Q: What is the target, and where does the binder sit on it?

A: It is a bacterial ferritin/DPS domain-containing protein. The site is a mostly helical surface where nonpolar side chains lie among charged ones. All structures and binding effects here are computed predictions, with no experimental measurement behind them.

Q: Here is the target sequence: MENDGNFSDISKHQCLRDDNRESISPEQMLAELRADNRELTRCLRLTHVACEKHNDVATASSIENWIDETERRTWFLSETVRDL

And here is the starting minibinder, 72 residues long: MSKSEIVRVFREMLETLEELVRIKGEKGAPEIEYYLKLFKEAIDRLDSDDSDETIAKAAMKIYRKLLRVLLQ

A model of the two together, with the target as the first chain:
Amino acid sequence: MENDGNFSDISKHQCLRDDNRESISPEQMLAELRADNRELTRCLRLTHVACEKHNDVATASSIENWIDETERRTWFLSETVRDL
Amino acid sequence: MSKSEIVRVFREMLETLEELVRIKGEKGAPEIEYYLKLFKEAIDRLDSDDSDETIAKAAMKIYRKLLRVLLQ
Repeated sequence: MENDGNFSDISKHQCLRDDNRESISPEQMLAELRADNRELTRCLRLTHVACEKHNDVATASSIENWIDETERRTWFLSETVRDL
Repeated sequence: MSKSEIVRVFREMLETLEELVRIKGEKGAPEIEYYLKLFKEAIDRLDSDDSDETIAKAAMKIYRKLLRVLLQ
């Protein structure tokens, strides 16, 4: 009637969008977890470079396994997000 | 969409974080030990009461804090 469109703009229909849609979106949570897991992989890769420079073969080997695990986790999280 | 798989992901991430803390020489650092304890507690609650999304959200915030401390 009288400018409900303007009211709609400012509120974004808070009762329909953020407030009622649950700010805990599963896909947002998993996407952030995936991003955080990728950052862990980066840290592991940097640490791996340092281990190779110092010929720390045992630690480097362990880091390689953890990198593989984190990359598999990133893949799993990507599939889970797509499933949502 | 598997709740138990989410818990497994968190537990695997905890194990990797613990190893990373050890490798980086941060074992025993008070802030890191505090957040590791909170992360483990949050995962345990999620495992026992896995219908509570607020626990999962808390676990992720704790993880994110830990990761940022370790990446600095």

How do they meet?

A: Binder helix 1 lies against target L33, L40, W66, R73 and F76, among others. Binder helix 3 follows the target from I24 to C43.

Q: The first step is L20->M, in helix 1. What happens?

A: Predicted affinity falls sharply. Binder L20 rests against target C43, but with methionine the binder cannot be placed reliably. The spot may need leucine's compact, branched shape.

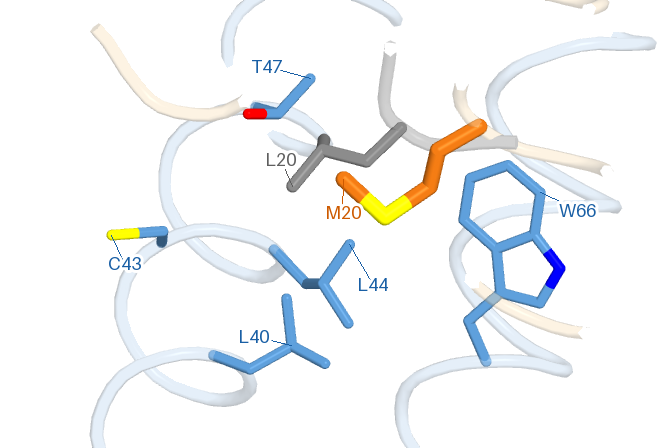
L20->M, with the old side chain gray, the new one orange, and target L40, C43, L44, T47 and W66 blue. Each close-up shows one of several predicted models, with close polar atoms joined by dashes; a bond that most other predictions lack is treated as absent in the text.

Q: What about L17->M + L20->P, both in helix 1?

A: The predicted effect is strongly negative. Binder L17 only grazes target L40 and L20 meets target C43; the variant has no dependable binding arrangement. Proline probably disrupts the helix, though the two swaps cannot be separated.

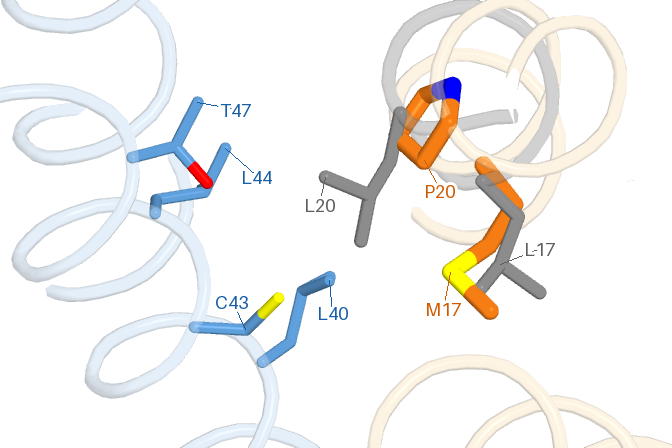
L17->M + L20->P laid onto the earlier pose, beside target L40, C43, L44 and T47.

Q: And M13->Y + R64->K, in helices 1 and 3?

A: The pair is computed to be unfavorable, so the starting design stays. Binder M13 lies against target L33 and R73, and R64 forms a salt bridge with target E32. The new contacts are uncertain; tyrosine's bulk or lysine's shorter reach could be responsible.

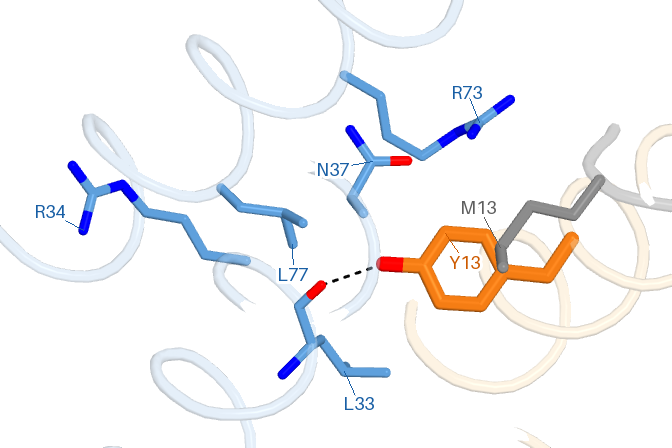
M13->Y among target L33, R34, N37, R73 and L77.

Q: What does M1->Y do, in the loop that begins the binder?

A: Predicted affinity rises greatly, making this the best design so far. Methionine only brushes target T80 and D83, whereas tyrosine nestles against P26, M29, L30 and T80. Binder I6 also gains target M29. The broad ring seems to cover a largely nonpolar patch that methionine leaves open.

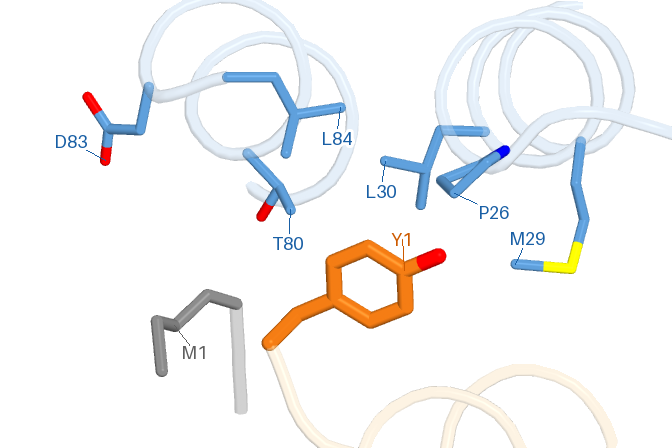
M1->Y with target P26, M29, L30, T80, D83 and L84.

Q: With Y1 in place, how does E5->I in helix 1 fare?

A: The modelled interface deteriorates badly. Either side chain touches target F76, but the binder shifts: its Y1 loses target M29 and its V9 loses target F76, while its M60 gains M29. That displacement may explain the cost.

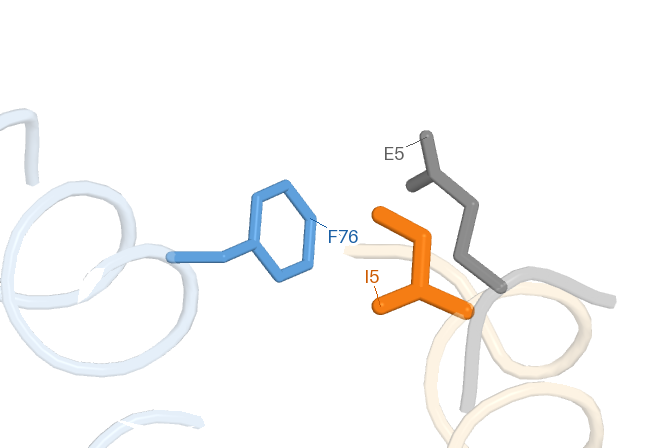
E5->I beside target F76, with the old binder laid onto the new pose.

Q: What about Y63->F, in helix 3?

A: The predicted effect is positive, and the swap is kept. The ring stays against target D36 and adds L40, although binder V9 loses target R73. Without its hydroxyl, the ring plausibly settles more easily beside the nonpolar leucine.

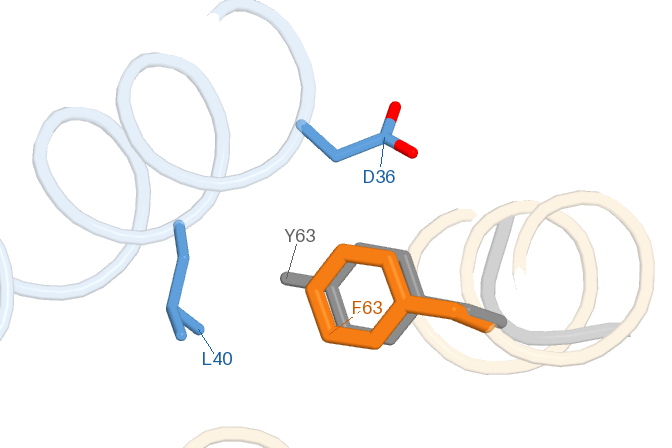
Y63->F beside target D36 and L40.

Q: And M60->F, on the same helix?

A: Predicted affinity falls steeply. Phenylalanine keeps methionine's contacts with target E32 and L33 and adds I24 and M29. However, binder Y1 loses M29 and binder E53 loses I24, which suggests that the rigid ring crowds out its neighbors.

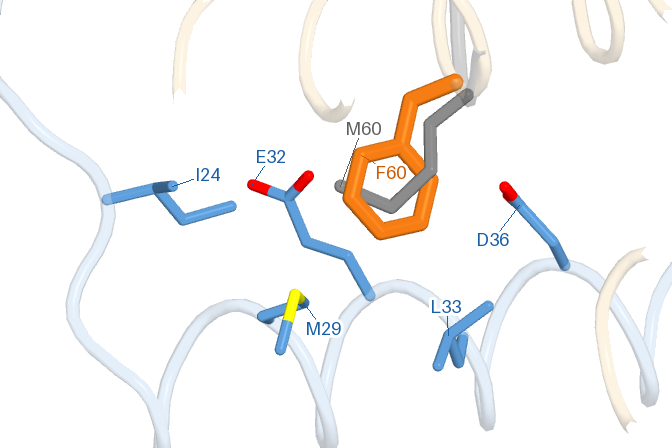
M60->F with target I24, M29, E32 and L33, the old binder laid onto the new pose.

Q: What comes of E53->S, also in helix 3?

A: The predicted effect is neutral, and E53 stays. Glutamate leans on target I24, which the shorter serine hardly reaches, so that contact appears to contribute little.

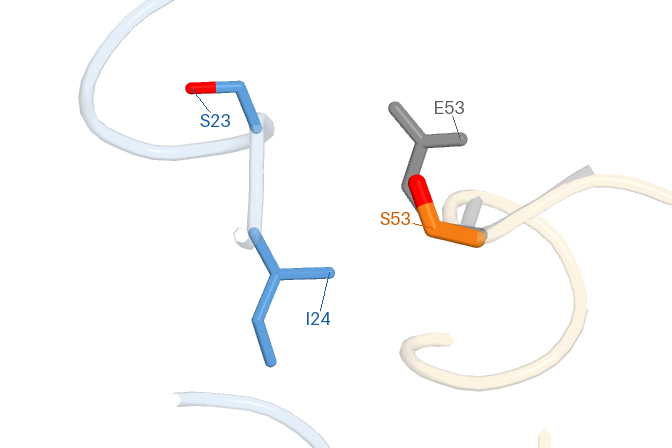
E53->S near target S23 and I24.

Q: How about E12->G + R64->S, in helices 1 and 3?

A: This step is computed to be very unfavorable. In the best design so far, binder E12 forms a salt bridge with target R73, and binder R64 with target E32 and D36. The small replacements lose these bridges, though binder M60 gains target M29. Lost charge pairing is a likely cause, and glycine may also loosen the helix.

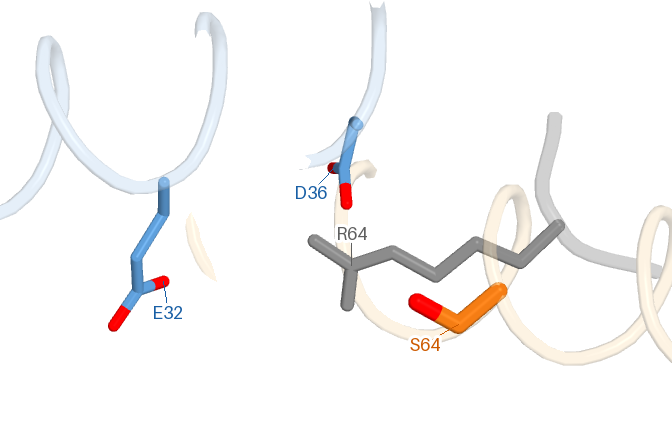
R64->S beside target E32 and D36.

Q: And K24->R + L71->R, on those same two helices?

A: Predicted affinity is about level, so neither is kept. Binder position 24 skims target T47 either way. Binder R71 retains leucine's contact with target C43 and pairs with E39, but sits near the like-charged target R42. Binder K57 also pairs with target E22. Attraction and repulsion may offset each other.

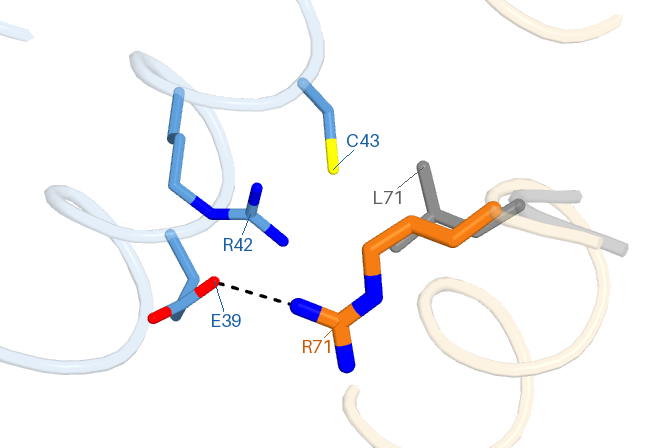
L71->R with target E39, R42 and C43.

Q: What does V9->Y do, in helix 1?

A: It has a large negative predicted effect. Valine fits against target L33 and F76, while tyrosine yields no trustworthy model of the complex. The ring is probably too big for the space.

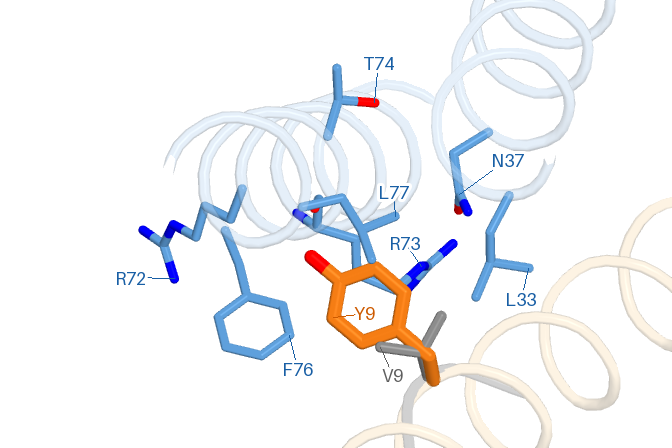
V9->Y laid onto the earlier pose, among target L33, N37, R73, F76 and L77.

Q: What about K57->Y + L67->Y, both in helix 3?

A: Predicted affinity falls. Binder position 57 trades glancing contacts with target R21, E22 and E32 for packing against I24. Binder Y67 keeps leucine's contacts with target E39 and L40, adds C43 and hydrogen-bonds to E39. Other contacts form too, while binder L20 loses target T47. The contacts do not readily explain the decline.

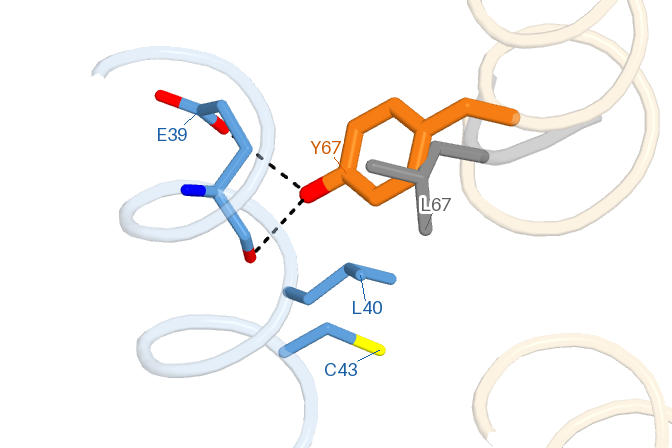
L67->Y beside target E39, L40 and C43.

Q: And R68->K + L71->M, near the end of helix 3?

A: The modelled interface improves, and both swaps join the best design so far. Methionine keeps target C43 and extends to L46, and binder M60 gains target M29. Binder position 68 has no lasting target contact in either form. Methionine's reach is a plausible cause, but it is not tested alone.

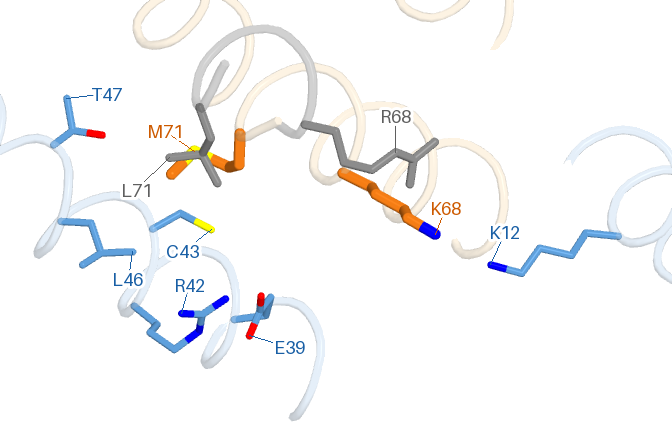
R68->K + L71->M with target E39, R42, C43, L46 and T47.

Q: How does E53->L fare, in helix 3?

A: Predicted affinity hardly moves, and the swap is dropped. Leucine keeps target I24 and adds P26 and M29, but binder A56 loses M29, so the exchange may be an even one.

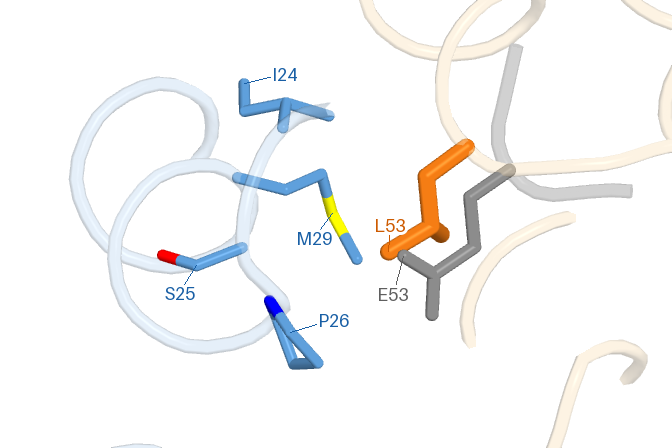
E53->L near target I24, S25, P26 and M29.

Q: What about I62->F, further along that helix?

A: It is computed to be neutral and is not kept. Neither side chain engages the target consistently, which probably explains the result, although binder M60 loses target M29.

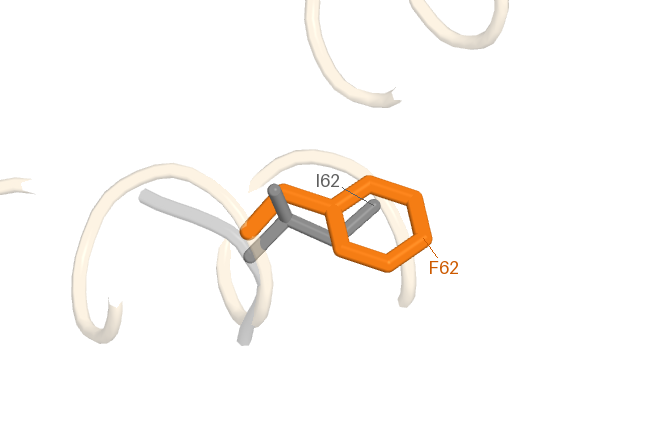
I62->F, with no target residue close enough to be drawn.

Q: And K24->E, in helix 1?

A: The modelled interface is about as good as before, so K24 stays. Glutamate turns a faint contact with target T47 into a hydrogen bond, while binder M60 loses target M29. Such a bond may add little when it replaces bonds to water.

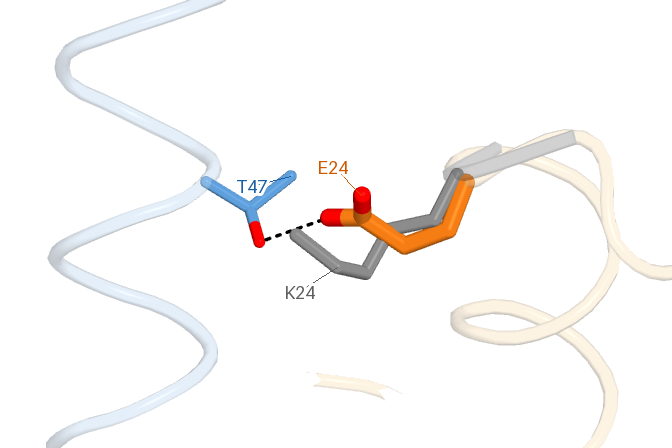
K24->E beside target T47.

Q: What happens with V9->A, also in helix 1?

A: Predicted affinity falls a long way. Alanine touches target R73 in place of L33 and F76. Binder Y1 loses target P26, binder E12 stops packing against R73, and binder R64 loses its bridge to target E32, though binder T16 gains target W66. Since tyrosine also fares poorly here, valine's intermediate size may help seat the whole binder.

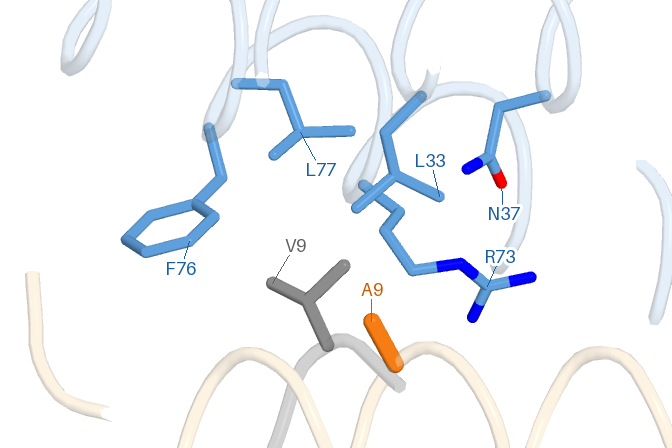
V9->A among target L33, N37, R73, F76 and L77.

Q: And R64->F + K65->M, in helix 3?

A: The pair is computed to be highly unfavorable, and the binder's placement becomes uncertain. Binder R64 bridges to target E32 and D36, which phenylalanine cannot do, while binder K65 has no stable target partner. Losing the arginine is the likelier cause, though it is not isolated.

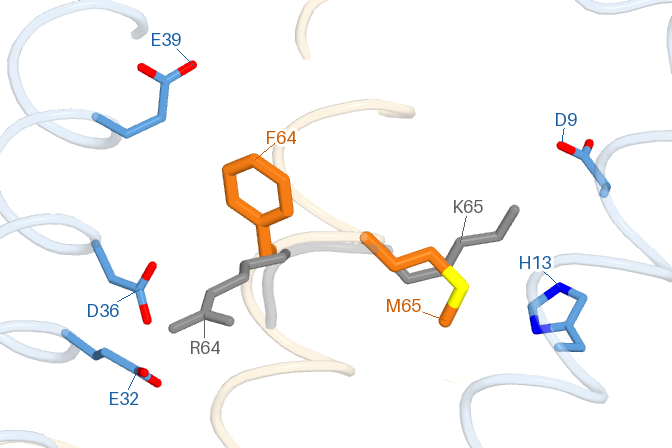
R64->F + K65->M laid onto the earlier pose, near target E32, D36 and E39.

Q: Which design is best overall?

A: The one carrying M1->Y + Y63->F + R68->K + L71->M. Its interface is confidently modelled and predicted to be far better than the starting one.

Its sequence is: YSKSEIVRVFREMLETLEELVRIKGEKGAPEIEYYLKLFKEAIDRLDSDDSDETIAKAAMKIFRKLLKVLMQ

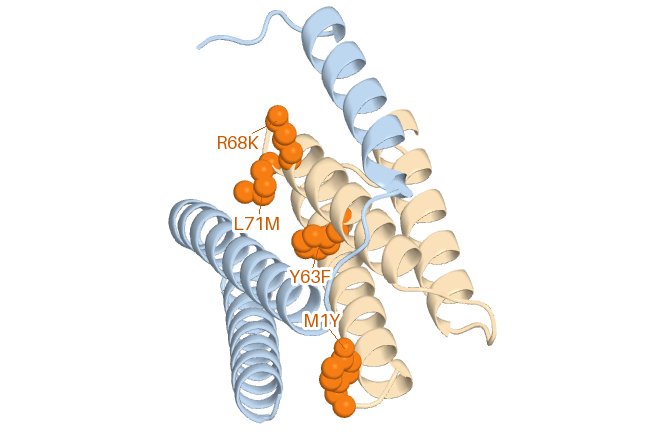
The final complex, with the target pale blue, the binder pale orange and side chains that differ from the start as orange spheres.

Q: So what does this target want from a binder?

A: The predictions favor a closely fitted nonpolar face. At one end, binder Y1 covers target P26, M29, L30, T80 and L84. Along the helices, they favor medium-sized V9 against target L33 and F76, leucine at binder position 20 against target L44 and T47, flexible M60 over target M29 and L33, and the hydroxyl-free ring of F63 beside target L40. At the other end, binder M71, introduced together with K68, reaches target C43 and L46.

They also favor keeping binder E12 opposite target R73 and binder R64 opposite target E32 and D36, although that evidence comes only from paired swaps. Binder positions 24, 53 and 62 tolerate the swaps tried.

On the binder, the predictions argue against a much larger or smaller residue at 9, isoleucine at 5, methionine or probably proline at 20, phenylalanine at 60, and tyrosines at 57 and 67 together. Extra contacts seem to help most when they cover open nonpolar surface without displacing neighbors that already fit.